The starting design is a 91-residue minibinder that lays its helix along a mostly helical surface of an OmpH family outer membrane protein from Flavobacterium, with a loop and nearby strands adding contacts alongside. All structures and outcomes here are computed predictions, untested by experiment.

Target sequence: MKKIIAALALSAALISCNQSGTSTALKTAYIDTSKLMEESTEAKDIEAKYKAKAEEMGAELKAEAAKFEAEAASFKKNAMANGQAWAQQKGAELQQREQQLQYAQQGMMQQLQGESGTEMDSLVKKYKKMFKDFGKEKGYDYLLGTGEAATVLYAKDSYDVTKDVIKLVNDKYKSEGKKEEKPAVKAEEKK

Starting binder: MRRVHGAESATADDGNERTLYEMEDDDGERFLLLVETEPDAPGYHLRISRGEPAPDFPDVDLDDFELLSFDESVDYYYDVQRAEFHELLVY

Backbone model:
Amino acid sequence: MKKIIAALALSAALISCNQSGTSTALKTAYIDTSKLMEESTEAKDIEAKYKAKAEEMGAELKAEAAKFEAEAASFKKNAMANGQAWAQQKGAELQQREQQLQYAQQGMMQQLQGESGTEMDSLVKKYKKMFKDFGKEKGYDYLLGTGEAATVLYAKDSYDVTKDVIKLVNDKYKSEGKKEEKPAVKAEEKK
Amino acid sequence: MRRVHGAESATADDGNERTLYEMEDDDGERFLLLVETEPDAPGYHLRISRGEPAPDFPDVDLDDFELLSFDESVDYYYDVQRAEFHELLVY
Repeated sequence: MKKIIAALALSAALISCNQSGTSTALKTAYIDTSKLMEESTEAKDIEAKYKAKAEEMGAELKAEAAKFEAEAASFKKNAMANGQAWAQQKGAELQQREQQLQYAQQGMMQQLQGESGTEMDSLVKKYKKMFKDFGKEKGYDYLLGTGEAATVLYAKDSYDVTKDVIKLVNDKYKSEGKKEEKPAVKAEEKK
Repeated sequence: MRRVHGAESATADDGNERTLYEMEDDDGERFLLLVETEPDAPGYHLRISRGEPAPDFPDVDLDDFELLSFDESVDYYYDVQRAEFHELLVY
């Protein structure tokens, strides 16, 4: 047990040493991934698609929720006017309707998250591949991400490839989704 | 645009999975977004609290939170998805 742990620690140290020993005269660049997300047409289209789908899915639910809220808001006044038997029956009805609305909302959110999450994961994989290809094509040794979670505190503006990468991903998306090529049945839709 | 400053996830004593997001609205005011999944029911509940932090997380009092409408839940979910997408690209 202890000997296995020591071997793993040595392996990690050797990997780190190899990386530092080959970096002289580096060609590096950075990508502001927050700005990429803000300006990505594909990311904006995914958001718009799922907001439109949510509006369609939720239209009847929204109307029912508004009706429930109106009846609940006037419940105390109407209970005083209609008496105890009405109040008990109406109160129970309102509780049941609230539970049904919450259950319906849960199911719609699960469907929306499942579909949106799948597209988000595919887009992340697509962009990571495009970053790798861009770095290789341009001859970069490192491409670094920047943003709130990134470790890059400063980089020269001349190393900023964010606009180039935004153009790359948006031009690629335009050529894939808005030209004459259609997804083939049983063929790969995304490459 | 709303911002996500942090998140933590845990299973509550009732068996529900919960994620608590520290959020900031467009006016710079901080609030909490609670996402809850029940093991025996489909879907998610999204709630917010504009009050103090939730020191008992994950076993918070749900009455301290306001349950979001469907439209609100969609808007907040996409803000979280944007923040997660940005982080996934970096890592």

At one end of the binder helix, F70 sits among target A54, G58, L61, Q105, M108 and M109. Binder D71, D75 and R82 form salt bridges with target K62, K51 and E47, respectively. At the other end, binder F85 and L89 cover a hydrophobic patch that includes target M37, V124 and Y127. Each variant is compared with the working design, the best sequence up to that point.

In the E38I/V74F variant, the predicted interaction with the target is weakened. Before the change, binder E38 grazes target Q106 and binder V74 rests on target A54. Phenylalanine may be too bulky at 74, but the variant cannot be placed reliably, and neither mutation is tested alone.

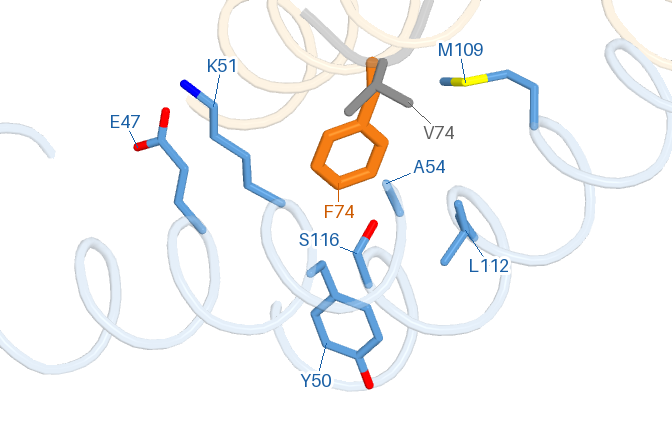
Binder V74F, with the old side chain in gray, the new one in orange and target residues including Y50, K51 and A54 in blue. These views use one predicted model apiece and draw its polar contacts as dashes; some don't hold up in repeat predictions, and the text doesn't count them.

Swapped into the working design, V4E/E84S leaves predicted binding about the same. Binder position 4 only brushes target E148 with either side chain, and position 84 has no lasting contact. Both appear peripheral, and the mutations are not kept.

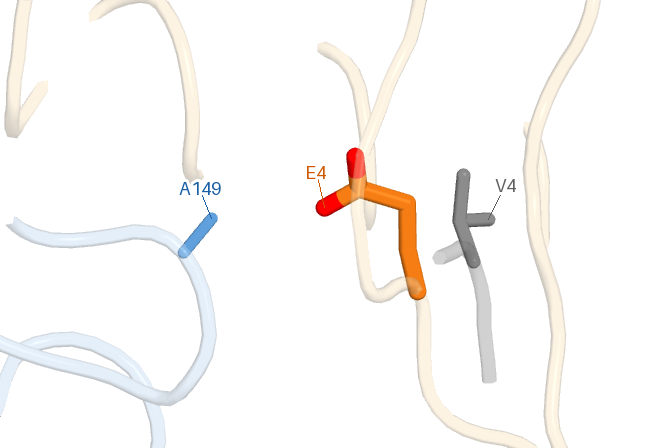
Binder V4E with target A149.

The modelled outcome of F70H is a large loss of binding. The binder's phenylalanine fills a largely nonpolar site around target L61, M108 and M109, while its backbone hydrogen-bonds to target Q105. With histidine, no dependable binding arrangement emerges. This single mutation suggests that a smaller, more polar ring suits the site poorly.

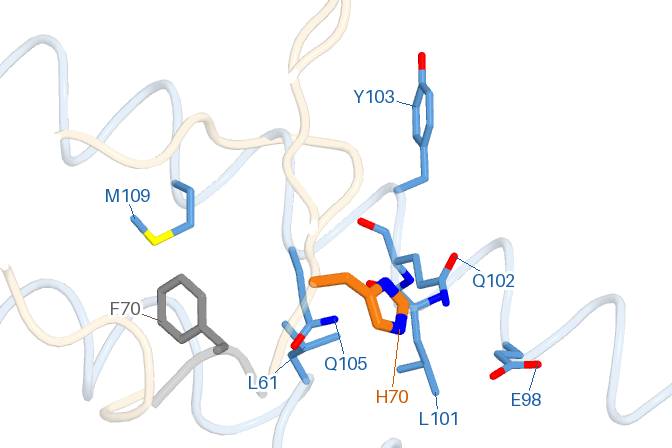
Binder F70H, overlaid on the earlier design's pose, with target L61, Q102, Q105 and M109.

In the Y78F/V90A variant, the computed association with the target is far stronger than in the working design. Binder Y78 lies against target E47 alone, whereas F78 also reaches target Y50, K51 and L112. Binder position 90 trades target T33 for G145. Losing the hydroxyl may let the ring settle more snugly, although the two mutations cannot be credited separately. Both are carried forward.

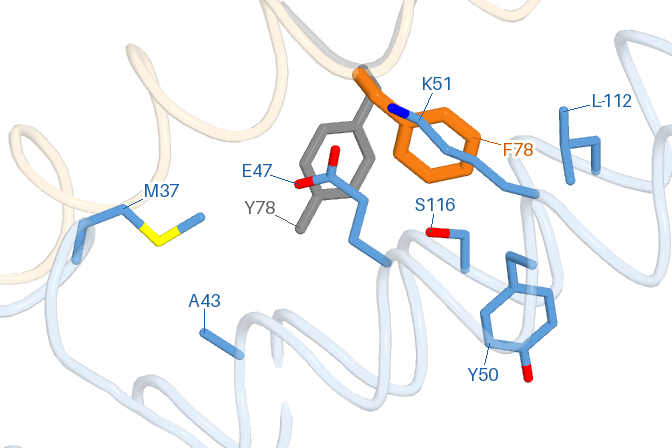
Binder Y78F with target E47, Y50, K51 and L112.

For F70V/R82L, the predicted verdict on binding is much worse. The pair removes both the binder ring seated by target L61 and M108 and the salt bridge to target E47. The resulting complex is too uncertain to read, but F70H makes the missing phenylalanine a plausible cause.

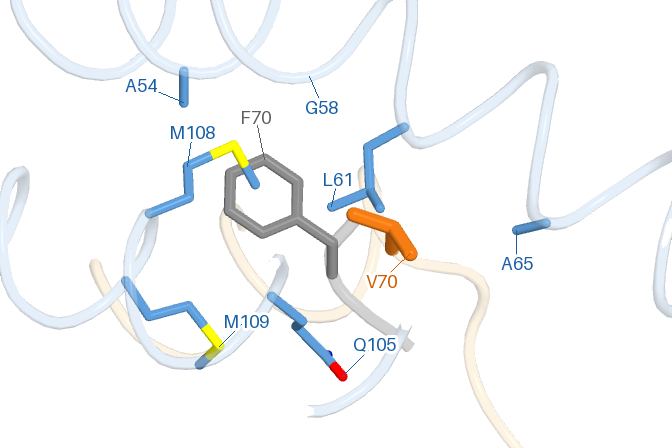
Binder F70V with target A54, G58, L61, M108 and M109.

Modelled binding strength for F70I/R82F is far lower than for the working design. Binder I70 retains only target L61 and Q105, and binder F82 exchanges the salt bridge for packing against target I46, E47 and M120. The binder shifts, and its H45 lets go of target Q106. Hydrophobicity alone seems insufficient at 70, though the change at 82 may contribute.

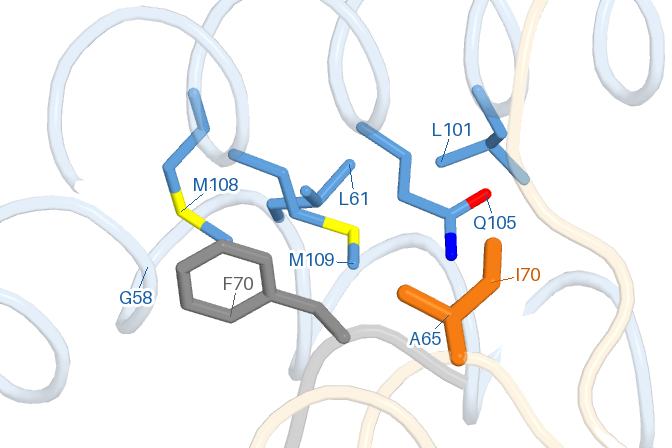
Binder F70I with target L61, Q105, M108 and M109.

In the Y44P/Y91L variant, the predicted interaction is strengthened. Binder P44 keeps target M109 and Q110 but gives up Q113. Next to it, binder P42 now lies against target Q106 and G107, and the backbone of binder G43 hydrogen-bonds to that same glutamine. Binder position 91 is marginal before and after. Proline may hold the loop in a better-fitting shape, though its effect is not isolated. Both mutations join the working design.

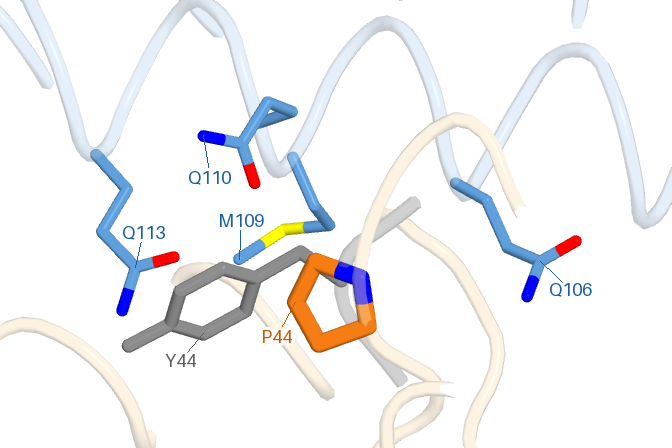
Binder Y44P with target Q106, M109, Q110 and Q113.

Introduced into the working design, L88F does not appreciably alter computed binding. The binder's new ring adds contact with target V124, and the backbone hydrogen bond to target K128 persists. The extra bulk apparently offers little, so leucine stays.

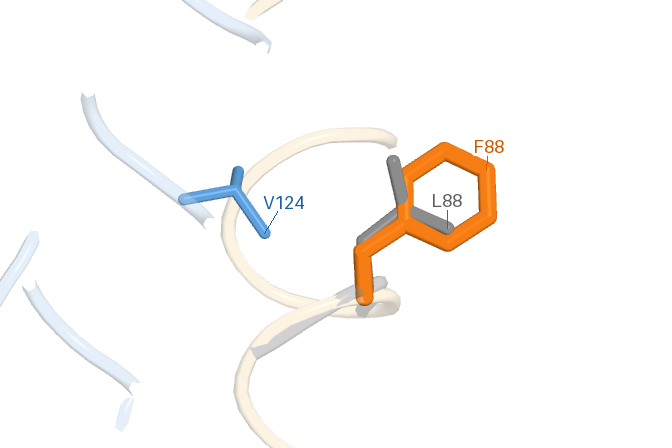
Binder L88F with target V124.

The expected outcome of D71N/S73A is no real change in binding. Binder N71 loses the salt bridge to target K62, and binder A73 only skims target M109, where serine sat closer. Binder Y77 gains contact with target L112. The lost interactions seem minor or readily offset, and the working design is unchanged.

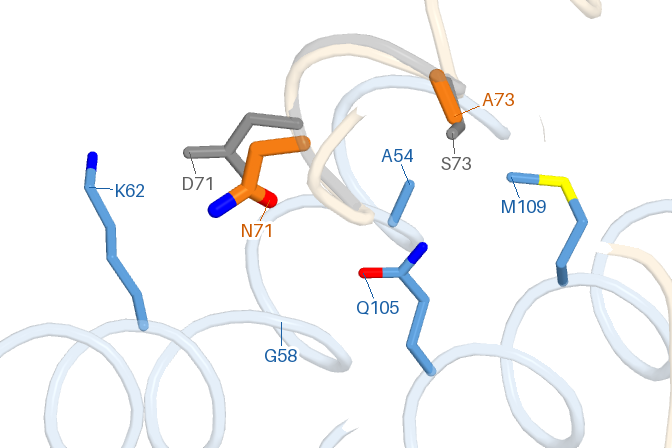
Binder D71N/S73A with target G58, K62, Q105 and M109.

In the F78Y/L89V variant, the modelled association is far weaker than in the working design. Binder Y78 still meets target E47, Y50 and K51 but swaps L112 for S116. The shorter binder V89 no longer reaches target M37 or Y127. The restored hydroxyl, an underfilled hydrophobic patch or both could be responsible.

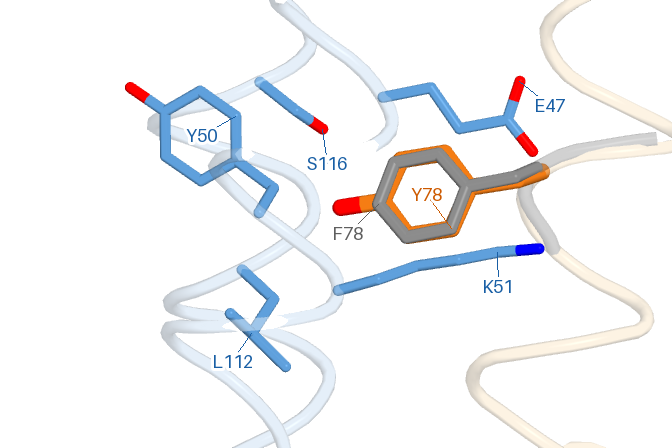
Binder F78Y with target E47, Y50, K51, L112 and S116.

For L67V/F85R, predicted binding holds steady. Binder V67 loses touch with target Q102. Binder R85 keeps the phenylalanine's contact with target M120 and V124, and adds a salt bridge to target D121 and a hydrogen bond to the backbone of target G117. Its long aliphatic stem and charged tip may together make up for the ring. The pair is not adopted.

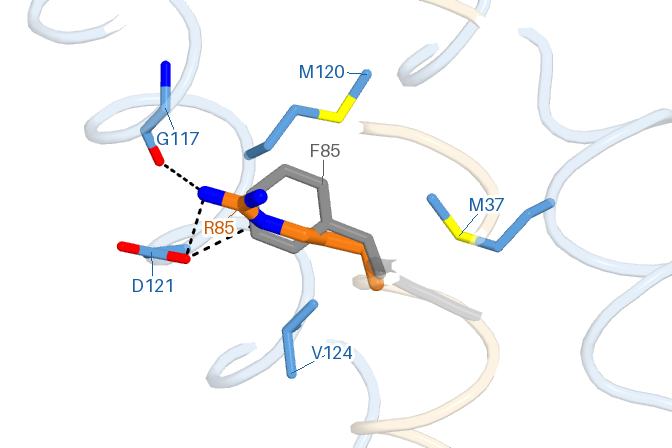
Binder F85R with target G117, M120, D121 and V124.

Computed binding strength for H5N/R82H seems level with the working design. Binder position 5 loses a glancing contact with target E148. Binder R82 is by now only loosely engaged with target M37 and E47, while H82 lies against target M37 and E38 and hydrogen-bonds to the methionine's backbone. Arginine appears replaceable here, but neither mutation is kept.

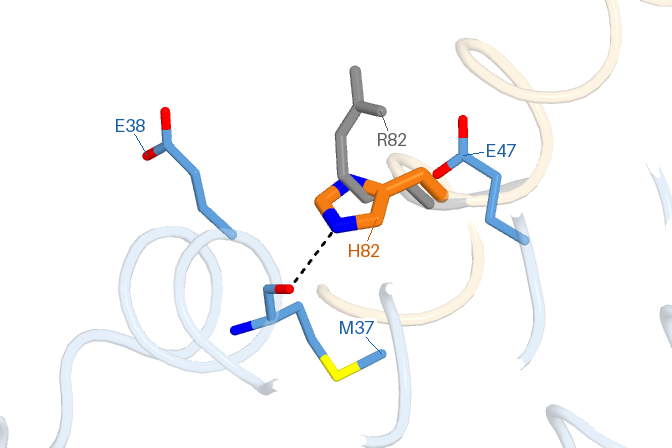
Binder R82H with target M37, E38 and E47.

In the L89M variant, the predicted interaction is preserved. Binder M89 covers target T33, M37, V124, Y127 and F131, as leucine does, and extends to target L36. Both side chains seem long enough to fill a patch that valine only partly covers. The working design retains leucine.

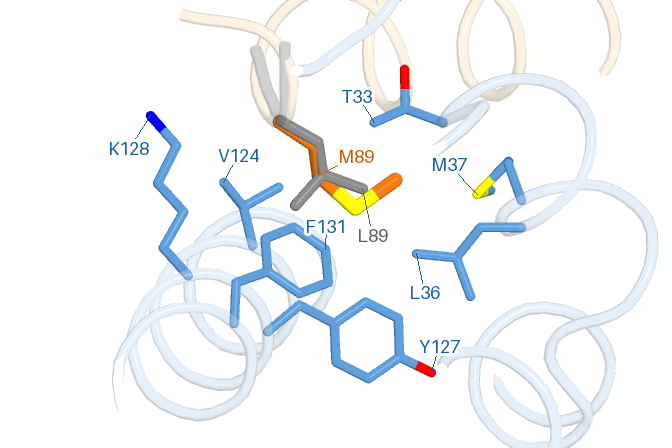
Binder L89M with target T33, L36, M37, V124, Y127 and F131.

Swapped into the working design, H86A boosts modelled binding. Binder A86 keeps the backbone hydrogen bond to target T33 and contact with target M37, but sheds histidine's packing against T33 and S34. Elsewhere, binder M1 and R82 gain target E38, and target L112 now meets binder F70 instead of V74 and F78. The smaller side chain may let the helix seat more comfortably, though the contacts alone do not settle why. The mutation is carried forward.

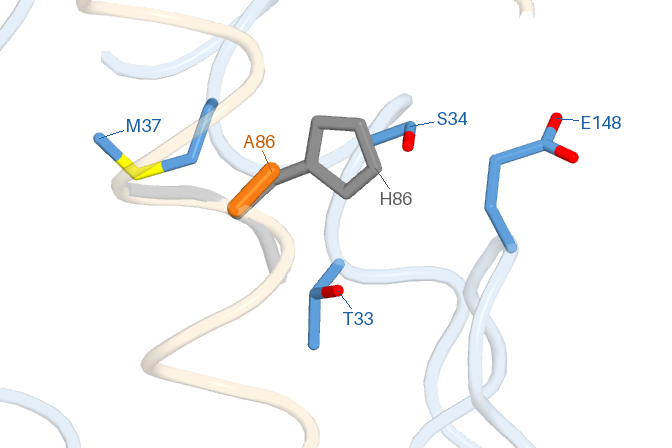
Binder H86A with target T33, S34, M37 and E148.

The predicted outcome of D71R is essentially unchanged binding. Reversing the binder's charge here replaces the salt bridge to target K62 with one to target E55. With acidic, neutral and basic residues all tolerated, no particular charge seems necessary at 71. Aspartate remains.

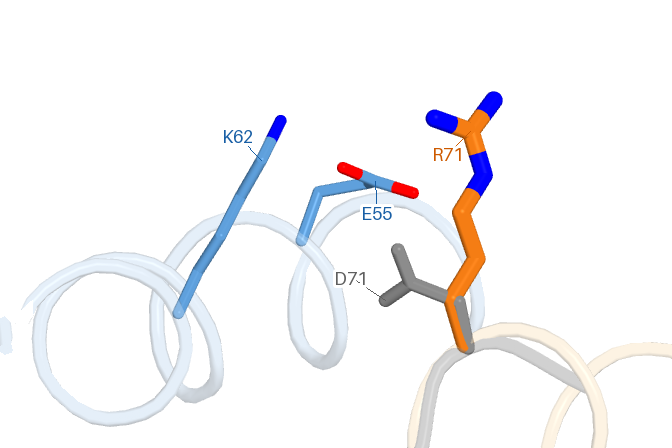
Binder D71R with target E55 and K62.

In the A41Q/P44T variant, the computed association is weaker than in the working design. Binder position 41 stays at the fringe, moving from target Q106 to Y103. Binder T44 keeps target M109 and adds hydrogen bonds to target Q113 and the Q106 backbone, yet binder P42 loses its packing against target Y103, Q106 and G107. The loop's fit may matter more than the added bonds, although either mutation could disturb it. Both are set aside.

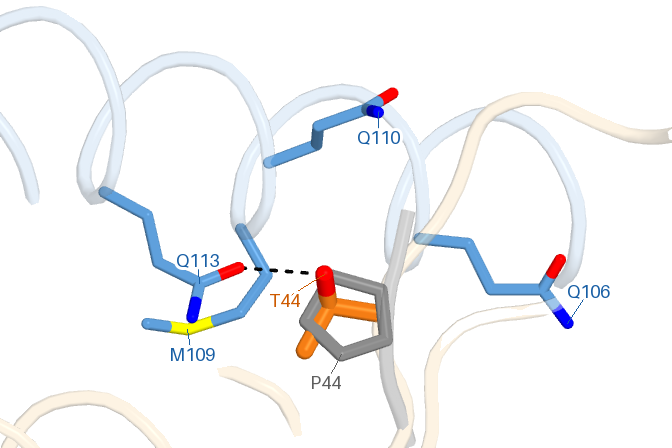
Binder P44T with target Q106, M109, Q110 and Q113.

The best design overall carries Y44P/Y78F/H86A/V90A/Y91L. It is predicted to bind far better than the start, with a confidently modelled interface.

Final binder: MRRVHGAESATADDGNERTLYEMEDDDGERFLLLVETEPDAPGPHLRISRGEPAPDFPDVDLDDFELLSFDESVDYYFDVQRAEFAELLAL

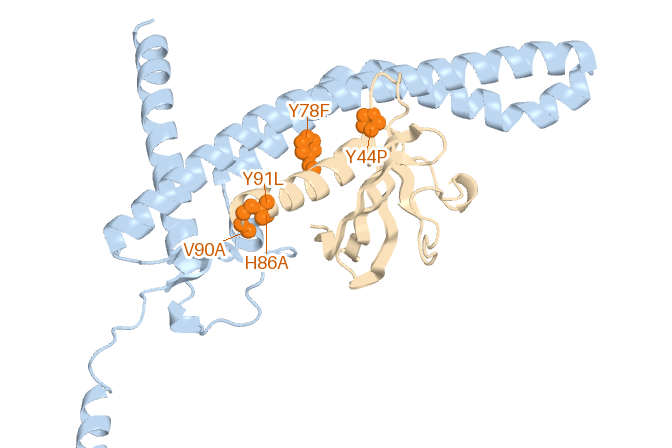
The whole final complex, with the target in pale blue, the binder in pale orange and side chains that differ from the start as orange spheres.

Against this target, the predictions favor a binder helix with well-fitted hydrophobic anchors. The clearest is phenylalanine at 70, facing target L61, M108 and M109. Phenylalanine at 78 suits the surface around target Y50, and leucine or methionine at 89 fills the patch at target M37, V124, Y127 and F131. Alanine is preferred to histidine at binder 86, beside target T33, and proline at 44 accompanies close loop packing near target Q106. The evidence for 44 and 78 comes only from paired mutations, and binder A90 and L91 have no separately established benefit.

Binder positions 71, 82, 85 and 88 accept some substitutions, and new polar contacts do not by themselves raise predicted affinity. The predictions argue against histidine at 70 and, less cleanly because of partner mutations, against valine or isoleucine at 70, phenylalanine at 74, tyrosine at 78, valine at 89 and threonine at 44.